# A minibinder against a Paracoccus serine/threonine protein kinase

The target sequence, which may represent a single domain of the kinase: MTPNPFVLAAALLALAGPATAEVYLARCKMGECIHYEQSGRRVEAQGPAAVPGELVRVRLREAVSASPETRTANLQWGAPSEVRFFCSTVRPAYRLEDGGFQGLDLGQVFGATEMVSTMYLRACHPSVPGGAIEAALQSLGYRPTPDRTYPSFEALIR

The starting binder, 87 residues long: MTRKELAEKLKKLFSQVPEGNLPYRMFNRVKEKAISILASDKDSVSEEDKKLFEDAVEDFESIMKGKLSEEEKEILKKAIEEVENSK

The site on the target combines charged and nonpolar surfaces. Its strands present Arg27, Lys29, Glu32 and Glu62, along with Ile34, Tyr94 and Gln102. Met115, Val116 and Met119 are helical, while Met30, Phe110, Gly111 and Ala112 lie in loops. The binder meets this surface with its second and third helices and the loop leading into helix 2.

The structures are predictions, and every effect comes from comparing computed interfaces, not from measurement. Each step makes one mutation in the parent, the best binder design up to that point.

## Helix 3 at target Arg27

Asparagine in place of Asp59 is predicted to be highly unfavorable for binding. In the starting design, this helix 3 aspartate forms a salt bridge with target Arg27, rests against Gly111 and Ala112, and hydrogen-bonds to the Ala112 backbone. Asparagine has nearly the same shape but no charge, which suggests that the ion pair matters. The variant cannot be placed reliably on the target and is dropped.

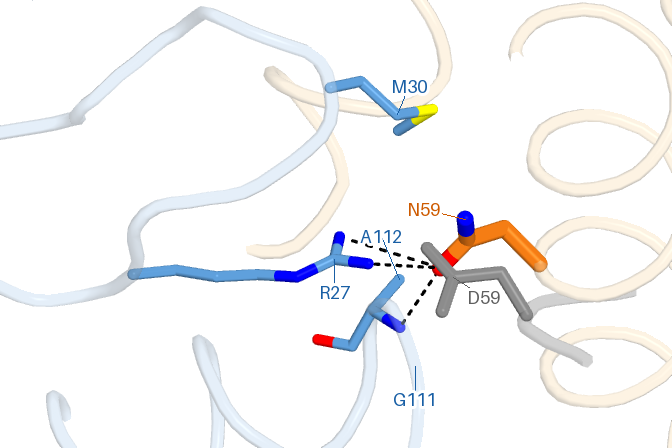
Asparagine (orange) in place of binder Asp59 (gray), with target Arg27, Met30, Gly111 and Ala112 in blue. Each close-up shows one of several predicted models, with close polar atoms joined by dashes; the text follows the consensus of the predictions, so the two can differ.

With glutamine in place of Asp59, modelled binding is much weaker than for the parent. Again, no trustworthy bound arrangement emerges, so there are no new contacts to examine. Both neutral amides fare poorly despite their different lengths, pointing to a need for negative charge opposite target Arg27. Asp59 stays.

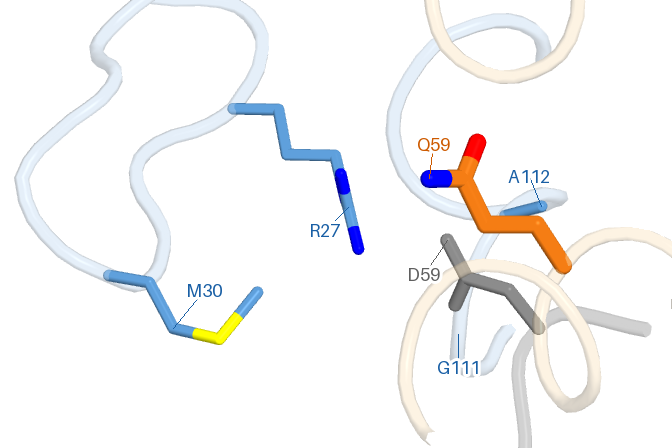
Glutamine in place of binder Asp59, with target Arg27, Met30, Gly111 and Ala112.

## The loop at target Tyr94

Serine in place of Asn21 makes predicted binding stronger. In this binder loop, asparagine hydrogen-bonds to target Tyr94, whereas serine simply lies against it. Next door, binder Leu22 gains a backbone hydrogen bond to Tyr94 and packing against target Tyr94 and Phe85, although binder Met26 loses contact with target Glu32. The benefit may come from a better-seated loop more than from serine's own contact. This variant becomes the parent.

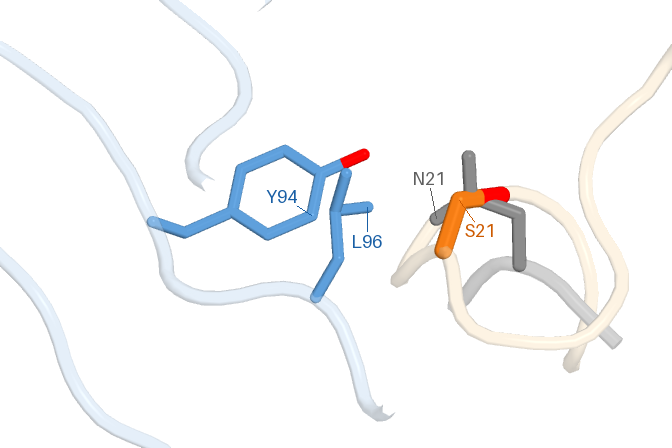
Serine in place of binder Asn21, beside target Tyr94 and Leu96.

The variant with glutamine in place of Pro23 is expected to bind more tightly than the parent. The loop proline touches only target Val116. Glutamine keeps that contact, reaches target Tyr94 and Gln102, and hydrogen-bonds to Tyr94 through its own backbone. Binder Ser21 now hydrogen-bonds to Tyr94 too, and binder Arg25 meets target Met115, while some packing is lost elsewhere. Greater reach and release from proline's backbone constraint plausibly both help. Gln23 is carried forward with Ser21.

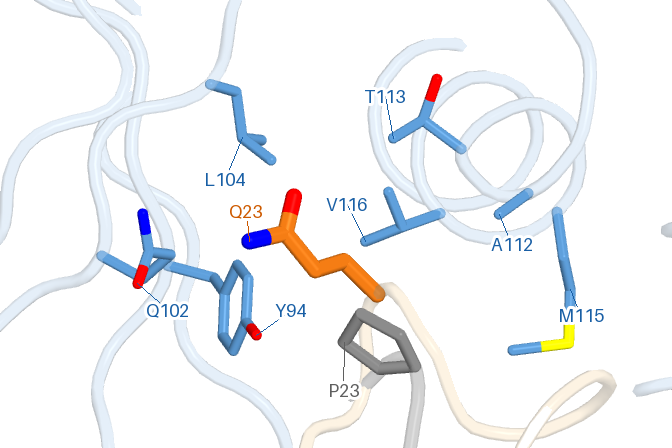
Glutamine in place of binder Pro23, among target residues including Tyr94, Gln102 and Val116.

For histidine in place of Gln23, computed affinity shows a steep decline from the parent. Histidine still packs against target Tyr94 and Val116, but exchanges Gln102 for Ala112 and Thr113, and its hydrogen bond to Tyr94 no longer uses the binder backbone. Binder Ser21 loses its bond to Tyr94, and binder Arg25 loses target Glu62 and Met115, with binder Arg29 taking over the Glu62 salt bridge. The rigid ring appears to displace its neighbors. Gln23 is retained.

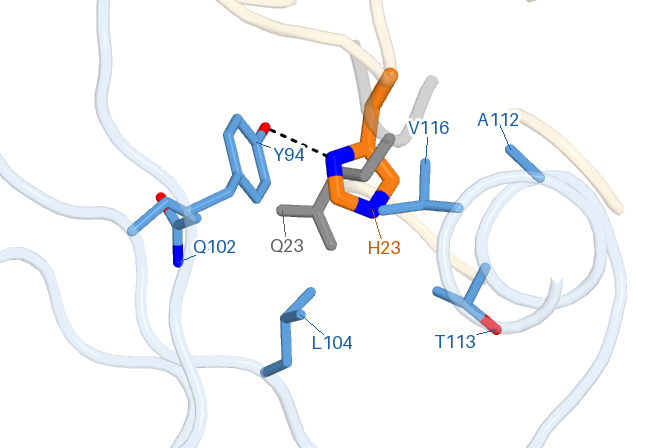
Histidine in place of binder Gln23, with target Tyr94, Gln102, Ala112, Thr113 and Val116.

## Helix 3 along target Lys29, Met30 and Phe110

Leucine in place of Asp55 is computed to be unfavorable for binding. Both side chains lie against target Lys29, but with leucine the salt bridge from binder Glu58 to that lysine disappears. Binder Leu52 also leaves target Met30, and binder Ser21 loses its hydrogen bond to target Tyr94. Acidic surroundings probably suit the lysine better than an added hydrocarbon does. The parent keeps Asp55.

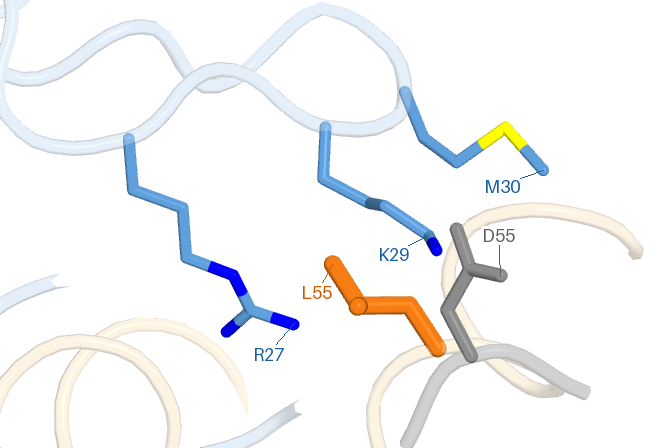
Leucine in place of binder Asp55, near target Arg27, Lys29 and Met30.

With valine in place of Ser62, predicted binding is about the same as for the parent. Serine touches target Phe110 and hydrogen-bonds to the backbone of target Ala112. Valine has no hydroxyl for that bond but packs against both residues, so nonpolar contact may offset the lost polar one. The mutation is not adopted.

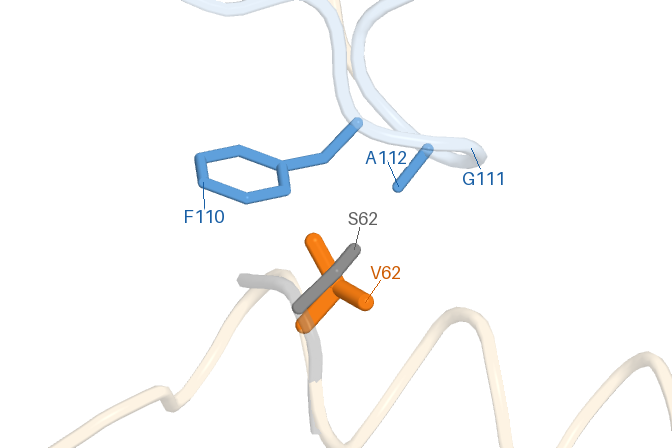
Valine in place of binder Ser62, beside target Phe110, Gly111 and Ala112.

Tryptophan in place of Leu52 makes modelled binding weaker. Either residue rests on target Met30, and the much larger indole finds no additional partner. The contacts do not account for the decline. Leu52 remains.

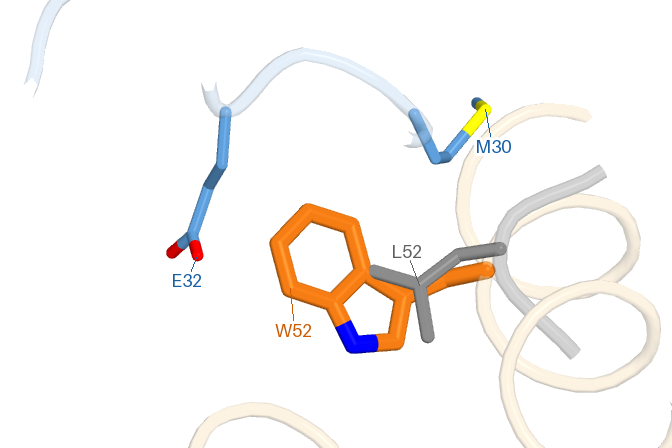
Tryptophan in place of binder Leu52, with target Met30 and Glu32.

## The loop at target Val116 and Met119

The variant with proline in place of Leu22 is expected to bind far less tightly than the parent. Leucine spans a hydrophobic patch formed by target Tyr94, Val116 and Met119. Proline no longer reaches Val116, the backbone hydrogen bond from binder Gln23 to Tyr94 disappears, and binder Arg25 loses target Met115. The short ring probably covers the patch poorly and alters the loop's course. It is not kept.

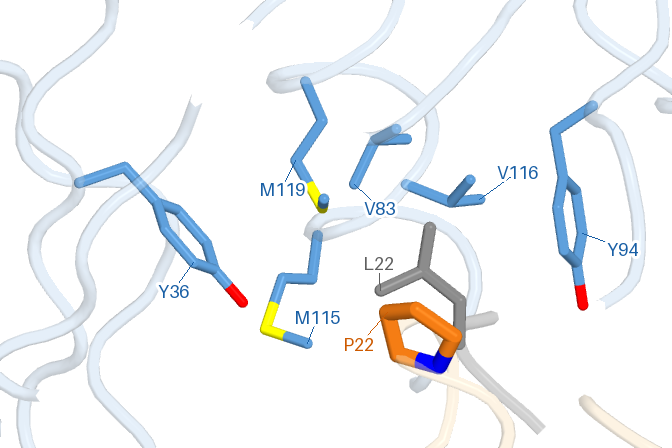
Proline in place of binder Leu22, facing target residues including Tyr94, Val116 and Met119.

Valine in place of Leu22 brings a large decline in predicted affinity relative to the parent. Of leucine's target partners, only Met119 remains. Binder Gln23 again loses its backbone bond to target Tyr94, and new polar contacts from helix 3 do not compensate. Valine and proline are both nonpolar, so leucine's reach seems to be the missing property. Leu22 stays.

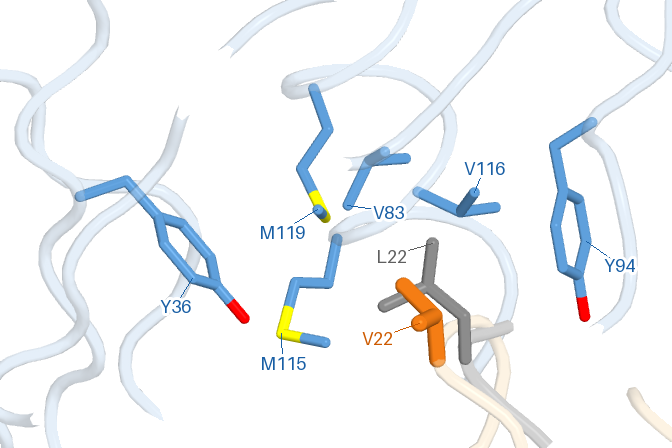
Valine in place of binder Leu22, with target Tyr94, Met115, Val116 and Met119.

## Helix 3 before Leu52

Asparagine in place of Lys51 is predicted to be neutral for binding. Neither side chain makes lasting contact with the target, which probably explains the tolerance. A salt bridge appears between binder Asp55 and target Lys29 without a net benefit, and the parent is unchanged.

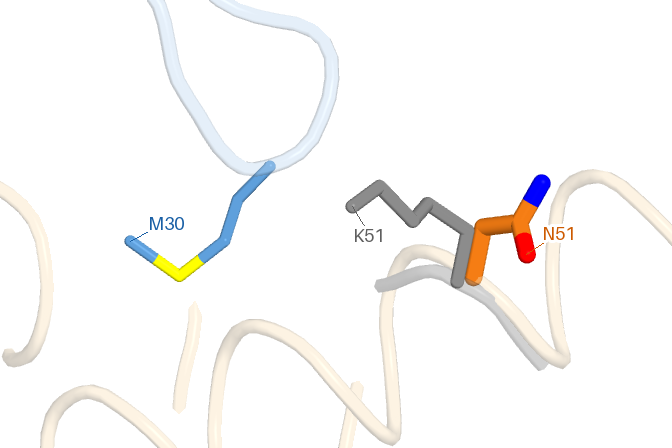
Asparagine in place of binder Lys51, with target Met30.

With leucine in place of Asp49, computed binding roughly matches that of the parent. Exchanging a carboxylate for a hydrocarbon is a substantial chemical change, but neither residue engages the target, and the other contacts are undisturbed. Asp49 is retained.

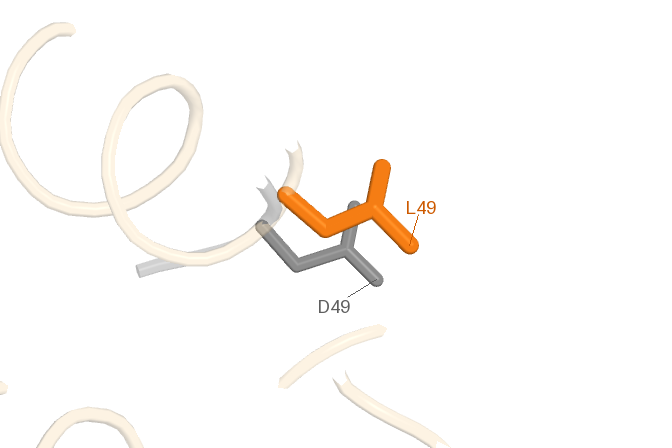
Leucine in place of binder Asp49, with no target residue near enough to be drawn.

## The loop beside target Leu96

Glutamate in place of Ser21 makes no appreciable difference to predicted binding. Serine's hydrogen bond to target Tyr94 gives way to glancing contacts with target Tyr94, Leu96 and Gln102. Neither that bond nor a small side chain therefore seems essential, and size alone is unlikely to explain serine's earlier advantage over asparagine. The parent keeps Ser21.

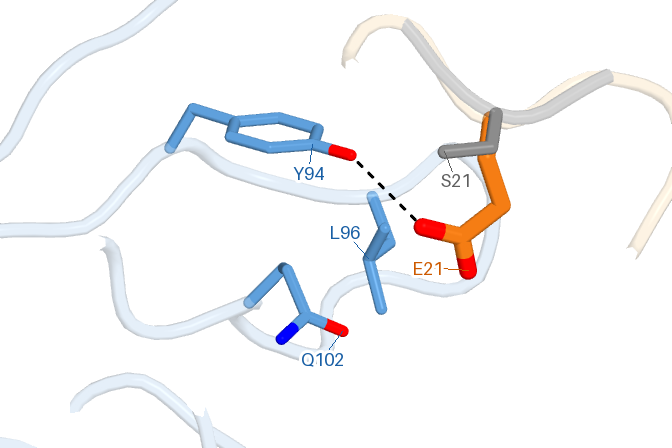
Glutamate in place of binder Ser21, near target Tyr94, Leu96 and Gln102.

## Helix 2 across the target strands

The variant with phenylalanine in place of Met26 is expected to bind much less tightly than the parent. Methionine lies across target Arg27, Lys29, Glu32 and Ile34. Phenylalanine keeps Arg27 and Ile34 and adds a backbone hydrogen bond to Arg27, but trades the others for target Tyr36, Met115 and Met119. Binder Ser21 and the binder Gln23 backbone lose their bonds to target Tyr94, although Gln23 forms a different one, and binder Arg25 loses its salt bridge to target Glu62. The ring seems to gain its contacts at its neighbors' expense. Met26 stays.

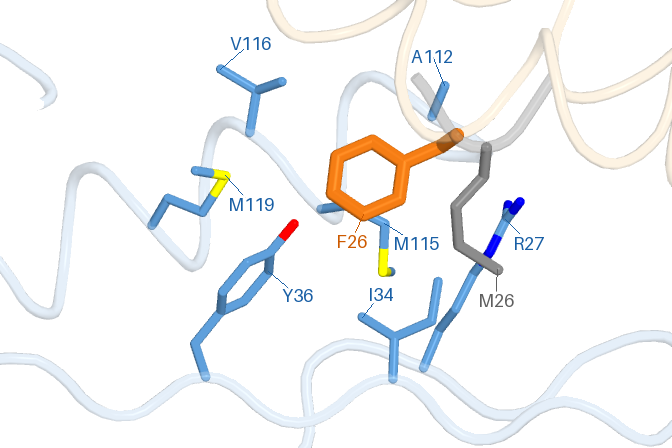
Phenylalanine in place of binder Met26, among target Arg27, Ile34, Tyr36, Met115 and Met119.

For lysine in place of Met26, modelled affinity falls far below the parent's. Lysine still touches target Arg27 and forms a salt bridge with target Glu32, but gives up the packing against Lys29 and Ile34. The ion pair probably cannot repay that loss and the cost of confining a positive charge beside an arginine. Together with phenylalanine, this suggests a position suited to a flexible, uncharged chain. The mutation is dropped.

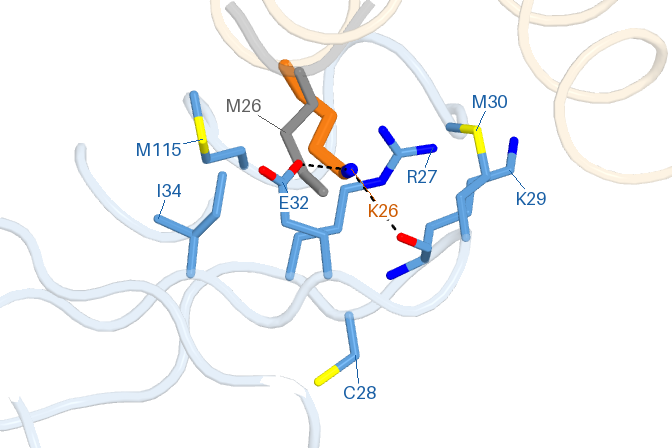
Lysine in place of binder Met26, with target Arg27, Lys29, Glu32 and Ile34.

Tyrosine in place of Arg29 is predicted to be unfavorable for binding. The arginine forms a salt bridge with target Glu32, whereas tyrosine only leans against it. Binder Ser62 also loses its hydrogen bond to the target Ala112 backbone. New contacts around target Met30 apparently do not make up for these polar interactions, and Arg29 is kept.

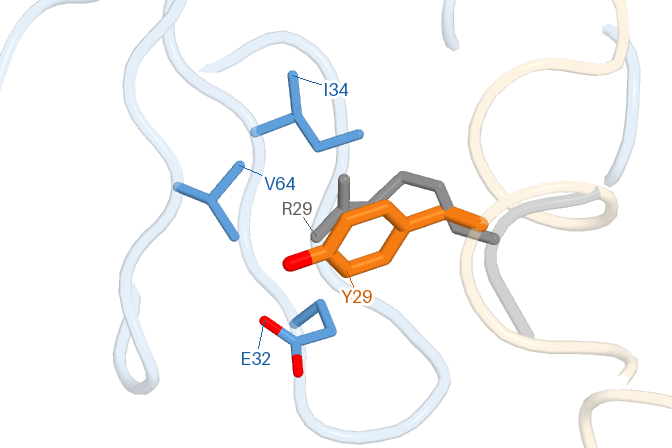
Tyrosine in place of binder Arg29, beside target Glu32, Ile34 and Val64.

## Helix 3 near target Met30

With methionine in place of Lys51, computed binding is weaker than for the parent. Lysine has no persistent target partner, and methionine only grazes target Met30. Among several shifts elsewhere, binder Glu58 loses its salt bridge to target Lys29 and binder Met26 loses contact with target Glu32. Since asparagine removes the same charge harmlessly, these indirect changes are the likelier cause, though the link is uncertain. Lys51 remains.

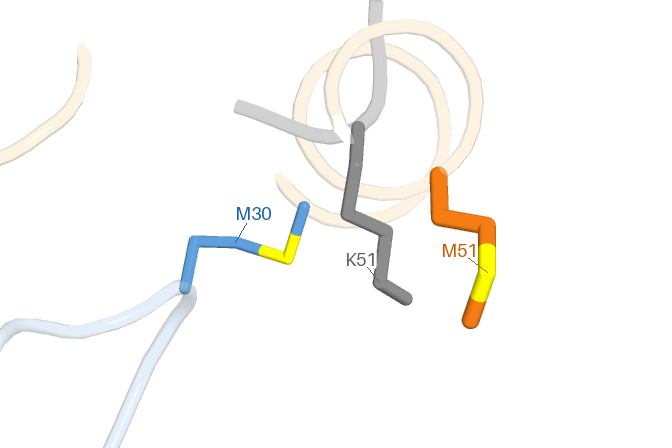
Methionine in place of binder Lys51, with target Met30.

## The interface as a whole

The highest-ranked design carries serine in place of Asn21 and glutamine in place of Pro23. Its interface is modelled with confidence, and its predicted binding is far stronger than that of the starting design.

Its sequence: MTRKELAEKLKKLFSQVPEGSLQYRMFNRVKEKAISILASDKDSVSEEDKKLFEDAVEDFESIMKGKLSEEEKEILKKAIEEVENSK

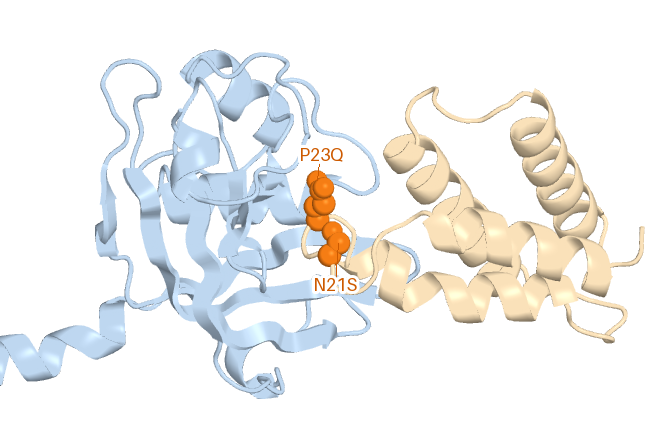
The whole final complex, with the target in pale blue, the binder in pale orange, and binder Ser21 and Gln23 as orange spheres.

The predictions favor a binder loop seated closely on target Tyr94. Leucine at position 22 has the reach to cover that tyrosine together with target Val116 and Met119. Glutamine at 23 extends to target Gln102 and hydrogen-bonds to Tyr94 through its backbone, a bond missing from several of the poorest variants. Position 21 accepts serine or glutamate about equally, with serine preferred to asparagine.

On the binder helices, the predictions favor flexible, nonpolar methionine at 26, surrounded by complementary charges. Binder Asp59 pairs with target Arg27 and appears especially important. Binder Arg25 and Arg29 meet target Glu62 and Glu32, respectively, while binder Asp55 and Glu58 attend target Lys29. Leucine suits position 52, and position 62 takes serine or valine.

The changes to avoid, by these predictions, are neutral amides at binder position 59, shorter side chains at 22, proline or histidine at 23, and an aromatic ring or positive charge at 26. Tyrosine at 29, methionine at 51, tryptophan at 52 and leucine at 55 also carry a cost. A new contact is worth little here if it displaces the packing and polar pairs around it.